Mutations in a nanobody modeled against a Xaviernesmea rhizosphaerae recombinase

The surface covered by the binder lies toward the N-terminus of the target, a recombinase from Xaviernesmea rhizosphaerae. It comprises a short strand and the helical stretches that follow, and mixes nonpolar with charged side chains. Every structure here is a model, and each statement about binding is a prediction drawn from the modeled interface, not a measurement.

Target sequence: MNRPVLFSPEAITDLSDFLDYLVPLAGEAIARRTVDRLINHCRESSLFPERGQAYDDIRPGLRIVGYRRRASIAFVVMTDRIMILRIFIGGRQIRLDGL

Starting nanobody sequence: QVQLVESGGGLVQAGGSLRLSCAASGRTSRVYAYGWFRQAPGKEREFVAAIERDGSRKYYADSVKGRFTISRDNAKNTVYLQMNSLKPEDTAVYYCAAAAFVIYGVSSLRNYRYWGQGTQVTVSS

In silico complex, binder last:
């Protein structure tokens, strides 16, 4: 069953912050392509929700999957949808509190 | 960080015209698309029109096609909605919105992270 993939307001903010970070480093065109690829990766990851590391003890259905050593994507698999909760960029530590 | 301020709403008789303005400020270079949405009393906010930041593509709800025109003045960072042949059914609060990304279809509210306060349009019979 195909579930819609939704992005939380916090995840959209994370993407916007990543874009703001990339533009001075790589220019707007490259930065936007990079963020677009990350967005597409989030959608693709939802097709195979079992590939992420499971964190059901924090929140039922919670999974975290990596993207090219560049980001970690926290999402929740629900019966009727997949929700991208947060996108953690380039940091060494993923904050699981508040997920 | 995009701030949006709408103006140009008011009371108008059916068949009349209004032009709404949306002044954008802040990090407007990050905006991919601007949109106009409206919310009538007791109804959900609905899509009216959208324009990509470079003006290359414009989108309209079926209910307003041929009557409403969206445009943008890059020099003024202002988005306009020209509303002609107004009907009582067009009565609503009109909101300007901005999206850094179009993740869903352009008419989806979920794309738009930045919103103005709204301006009232009332079309009397």
């Amino acid at each position: 069953m195909n579930r819609p993939v939704l992005f939380s307001p916090e995840a959209i903010t994370d993407l916007s912050d990543f874009l703001d970070y990339l533009v001075p480093l790589a220019g707007e065109a490259i930065a936007r392509r990079t963020v677009d690829r990350l967005i597409n990766h989030c959608r693709e990851s939802s097709l195979f929700p079992e590939r992420g590391q499971a964190y059901d003890d924090i929140r039922p259905g919670l999974r975290i999957v990596g993207y090219r050593r560049r980001a970690s994507i926290a999402f929740v698999v629900m019966t009727d949808r997949i929700m991208i909760l947060r996108i953690f960029i380039g940091g060494r530590q993923i904050r699981l509190d508040g997920l | 960080q995009v701030q949006l301020v709408e103006s140009g709403g008011g009371l108008v008789q059916a068949g009349g015209s209004l032009r709404l303005s949306c002044a954008a400020s802040g990090r407007t270079s990050r905006v991919y698309a601007y949109g106009w949405f409206r919310q009538a009393p007791g109804k959900e906010r609905e899509f009216v029109a959208a324009i990509e930041r470079d003006g290359s593509r414009k989108y309209y709800a079926d209910s307003v096609k041929g009557r409403f025109t969206i445009s943008r003045d890059n020099a003024k960072n202002t988005v306009y909605l020209q509303m002609n042949s107004l009907k009582p059914e067009d009565t609503a609060v009109y909101y300007c919105a901005a999206a850094a990304f179009v993740i869903y279809g352009v008419s989806s509210l979920r794309n738009y992270r930045y919103w103005g306060q709204g301006t009232q349009v009332t079309v009397s019979s």

Residues are numbered sequentially along each chain, without an antibody numbering scheme. All mutations are in the binder, and each variant is made from and compared with the best design so far. At first this is the starting nanobody, which cannot be placed reliably on the target.

The K58->T/Y104->P variant is predicted to bind less tightly than the starting design. It removes a positive charge from CDR2 and replaces an aromatic ring in CDR3 with backbone-constraining proline. Neither design has a dependable placement, so contacts cannot explain the difference.

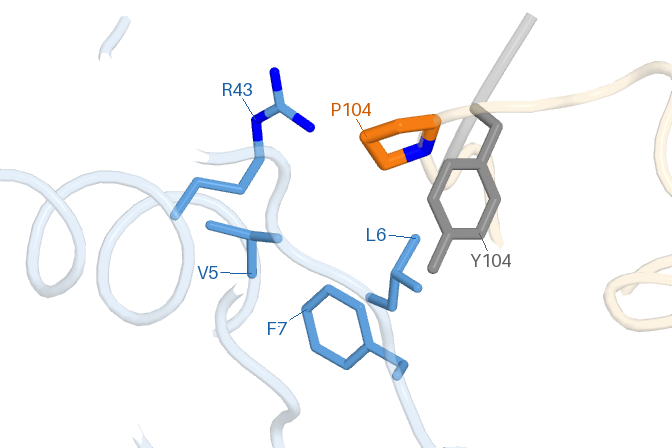
Binder Y104->P near target V5, L6, F7 and R43, with the old side chain in gray, the new one in orange and target residues in blue. Each close-up shows one of several predicted models, with close polar atoms joined by dashes; the description keeps to bonds found in a majority of the models.

In the Y104->A variant, the predicted interaction is weakened. Alanine removes the ring without proline's constraint, which suggests that the tyrosine itself is useful, although the binder's position remains uncertain.

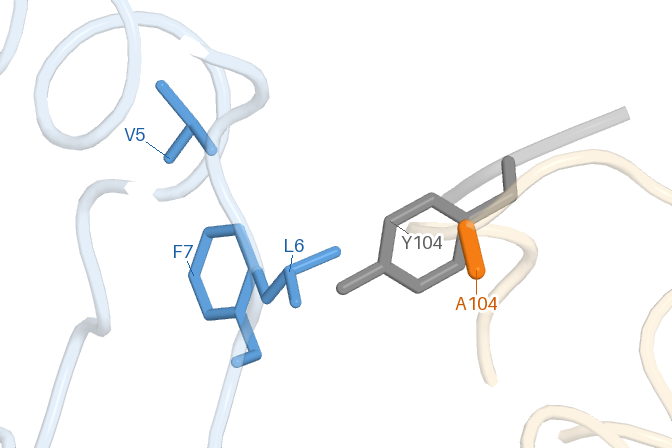
Binder Y104->A near target V5, L6 and F7.

After R30->K/A100->G, the binder is expected to bind more loosely. Lysine keeps the positive charge in CDR1 but has fewer hydrogen-bond donors, while glycine makes CDR3 more flexible. No trustworthy contacts are available to separate these effects.

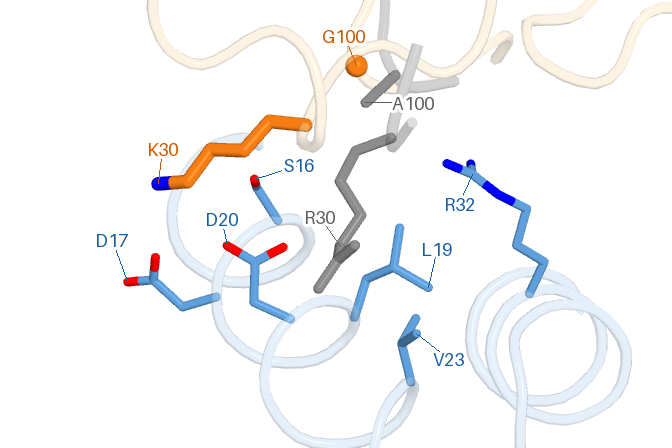
Binder R30->K/A100->G near target S16, D17, L19, D20, V23 and R32.

The R30->D/R53->Q mutations make the binder a worse partner in the model. A charge is reversed in CDR1 and another is neutralized in CDR2. Placement is again unresolved, so an electrostatic cause is only a possibility.

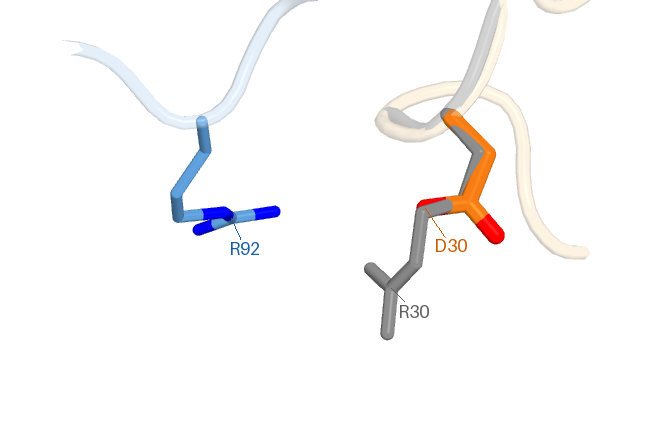
Binder R30->D near target R92, with the old binder laid onto the new pose.

As modeled, I103->W/R113->F leaves the binder holding the target less tightly. Both CDR3 positions become aromatic, but the added nonpolar bulk yields no settled complex. The starting design remains the best so far.

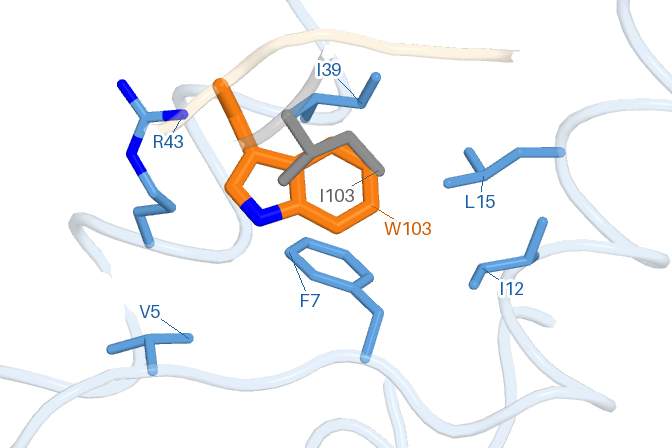
Binder I103->W near target V5, F7, I12, L15, I39 and R43.

The R113->I variant is predicted to bind more tightly than the starting design. The binder now has a credible placement, with its I113 resting against target I12. A compact hydrocarbon side chain plausibly suits that nonpolar neighbor better than a long, charged one. The mutation is carried forward.

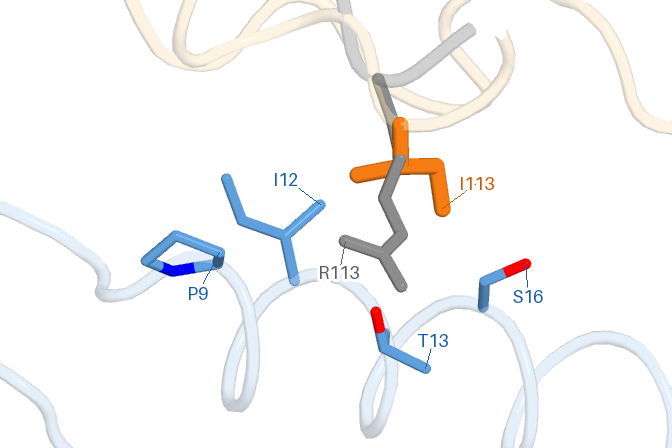
Binder R113->I near target P9, I12, T13 and S16.

In the S29->N/I103->Y variant, the modeled interaction is greatly weakened. Beforehand, binder S29 in CDR1 only grazes target E28 and R32, whereas binder I103 lies against target F7, I12 and I39 and forms a backbone hydrogen bond to R43. The variant cannot be positioned reliably. Tyrosine may crowd this nonpolar patch, but asparagine's share of the loss is unknown.

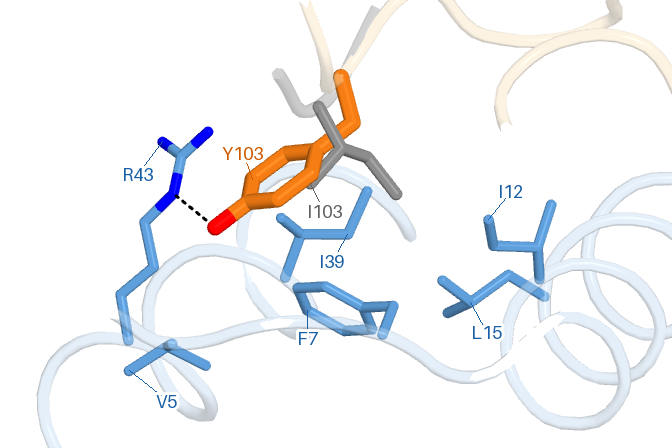
Binder I103->Y near target V5, F7, I12, L15, I39 and R43.

After F101->W/I113->T, the binder is expected to bind far more loosely. Binder F101 in CDR3 normally nestles among the target's helical residues L15, S16, L19, V35 and I39, and binder I113 meets target I12. With the mutations, the placement becomes uncertain. Tryptophan could be too large and threonine too polar, and either could account for the result.

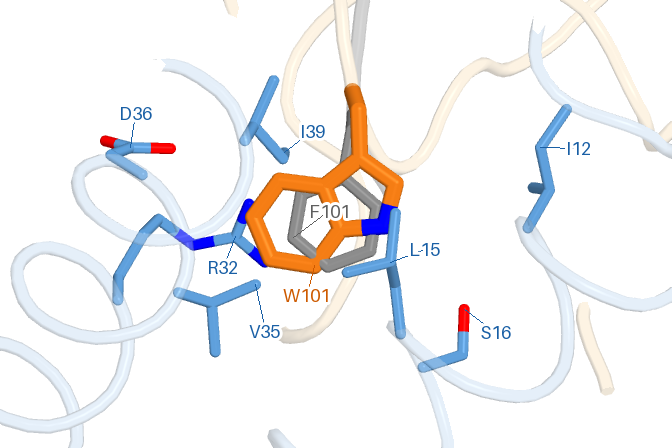
Binder F101->W near target I12, L15, S16, R32, V35, D36 and I39.

The A100->L/L109->E mutations, both in CDR3, make the binder a better partner in the model. Binder position 100 keeps its backbone hydrogen bond to target R32, and position 109 has no consistent target contact before or after. The changes lie elsewhere: binder Y32, F101 and R110 gain packing against target R32, I12 and L6, respectively. Binder I103 leaves target I12, and hydrogen bonds from binder Q1 and Y114 to target D17 and S16 disappear. This suggests a reseating of the binder that cannot be assigned to either mutation alone. Both join R113->I in the best design so far.

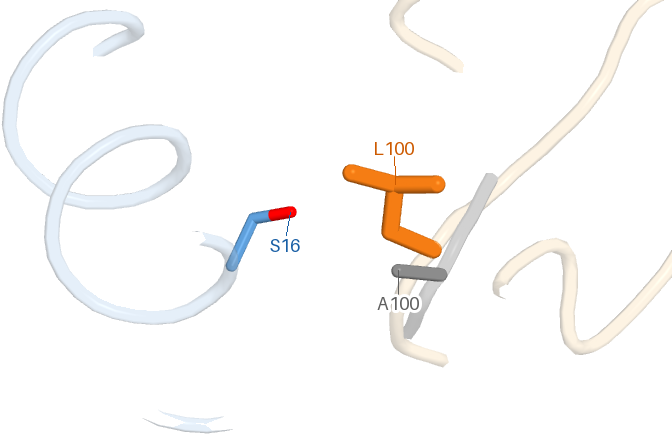
Binder A100->L near target S16.

As modeled, N111->H leaves the binder holding the target much less tightly. Binder N111 in CDR3 makes no lasting contact with the target, yet with histidine there the complex is no longer well defined. The contacts do not explain this, and an effect on loop shape is one possibility.

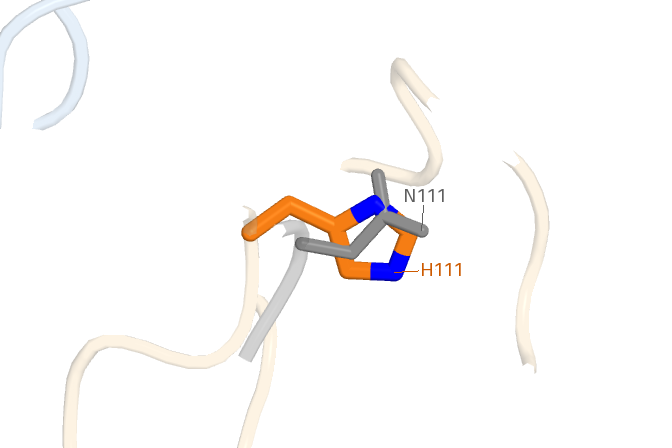
Binder N111->H, with no target residue close enough to be drawn.

The R110->G/N111->H variant is predicted to bind less tightly than the best design so far. Binder R110 no longer lies against target L6, and G110 and H111 merely brush target I12. Binder I103 and Y104 gain packing with target I12 and F7, but binder R30 and F101 lose theirs with target L19 and I12. Glycine has no side chain to cover L6, which may contribute to the loss.

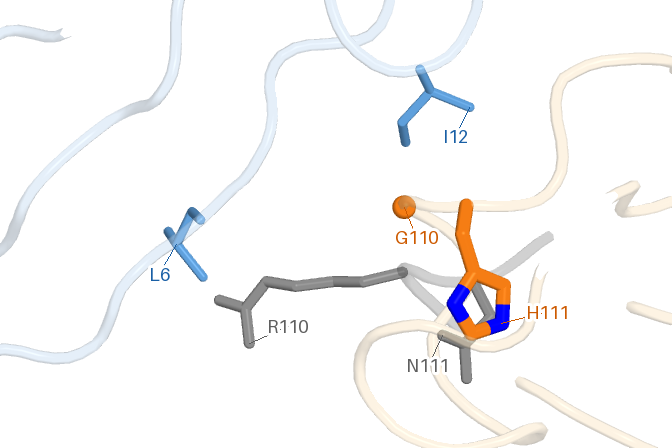
Binder R110->G/N111->H near target L6 and I12.

In the N111->H/I113->K variant, the predicted interaction is greatly weakened. Binder I113 starts with only a glancing contact to target I12, and the variant has no reliable placement. Histidine alone gives a similar result in this background, so the lysine need not be responsible.

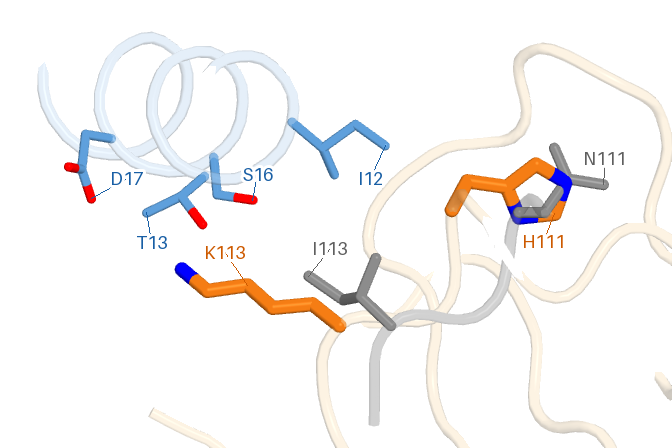
Binder N111->H/I113->K near target I12, T13, S16 and D17.

After Y104->P/R110->G, the binder is expected to bind far more loosely. Both original side chains cover target L6, and binder Y104 also hydrogen-bonds to the backbone of target F7. Their replacement leaves the binder's position unresolved, consistent with a need to grip the target strand, although proline and glycine could also distort CDR3.

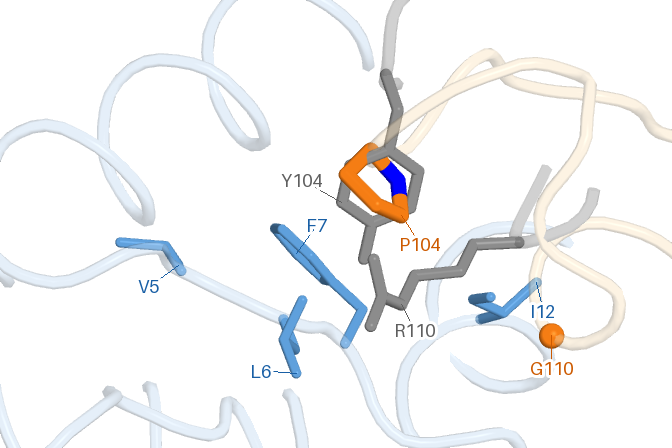
Binder Y104->P/R110->G near target V5, L6, F7 and I12.

The I113->K mutation makes the binder a worse partner in the model. Isoleucine's light touch on target I12 gives way to an equally light one between lysine and target T13, and binder F101 loses its packing against target I12. As with the original arginine, a long cationic side chain seems less suited to this position than isoleucine.

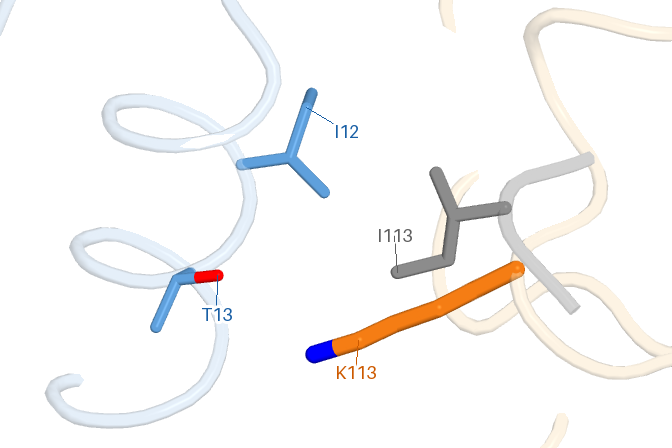
Binder I113->K near target I12 and T13.

As modeled, A99->L/N111->H leaves the binder holding the target more tightly. Unlike the asparagine it replaces, binder H111 engages the strand, lying against target L6 and F7 and hydrogen-bonding to the F7 backbone. Binder R27 in CDR1 gains a hydrogen bond to target S16 and a salt bridge to D17, and binder L100 reaches target I12. In exchange, binder Y32 leaves target R32, and binder I103 loses its links to target I39 and R43. Position 99, at the base of CDR3, has no persistent target contact as either residue. Because N111->H alone is strongly unfavorable, L99 appears to act indirectly, perhaps shaping the loop so that histidine can reach the strand. A99->L is not tested alone, and both mutations are carried forward.

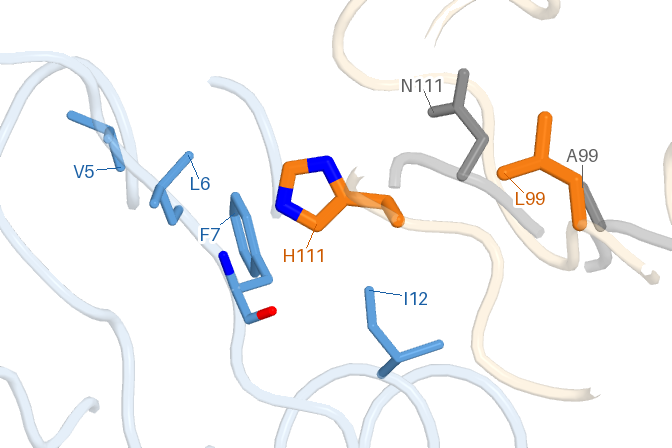
Binder A99->L/N111->H near target V5, L6, F7 and I12.

The R110->G/I113->K variant is predicted to bind less tightly than the best design so far. Glycine gives up the contact with target L6. Binder I113 lies against target P9 and I12, and its replacement keeps the I12 contact while hydrogen-bonding to target T13 and the P9 backbone. Binder I103 also regains target I39. However, binder R27 loses its bonds to target S16 and D17, and binder R30 leaves target V23. The new hydrogen bonds apparently do not offset these losses.

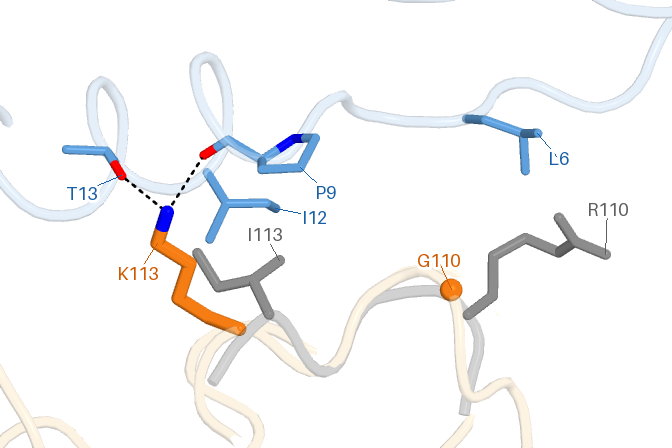
Binder R110->G/I113->K near target L6, P9, I12 and T13.

The best design overall carries A99->L/A100->L/L109->E/N111->H/R113->I. It is predicted to bind far better than the starting nanobody, with moderate confidence in the modeled interface.

Final nanobody sequence: QVQLVESGGGLVQAGGSLRLSCAASGRTSRVYAYGWFRQAPGKEREFVAAIERDGSRKYYADSVKGRFTISRDNAKNTVYLQMNSLKPEDTAVYYCAALLFVIYGVSSERHYIYWGQGTQVTVSS

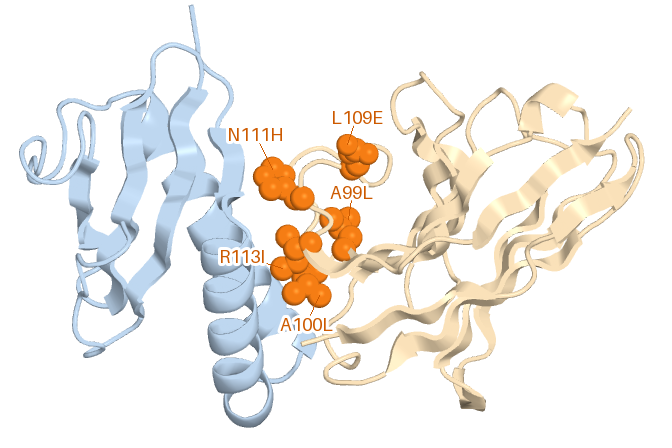
The final complex, with the target in pale blue, the binder in pale orange and side chains that differ from the start as orange spheres.

On this target, the predictions favor nonpolar CDR3 side chains over the helices. Binder F101 sits among target I12, L15, S16, L19, V35 and I39, while binder L100 covers target I12 and binder I113 covers P9 and I12. Along the strand, they favor side chains that offer both packing and hydrogen bonding. Binder Y104 engages target V5 and its backbone as well as nearby R43, and binder H111, supported by L99, engages target L6, F7 and the F7 backbone. Binder I103 and R110 add packing against target F7 and L6, respectively.

Acidic target residues are matched by arginines in the model. Binder R27 pairs with target D17 and D20, binder R30 with D20, and binder R53 with E28, although none is tested in isolation. Binder R30 also lies against target L19 and V23 and, like L100, makes a backbone hydrogen bond to target R32.

The predictions argue against arginine or lysine at binder position 113, alanine at 104, and histidine at 111 without leucine at 99. Larger aromatics at 101 or 103, proline at 104, glycine at 110 and replacement of R30 or R53 also fare poorly, but they appear only in combinations, so the case against each is less certain.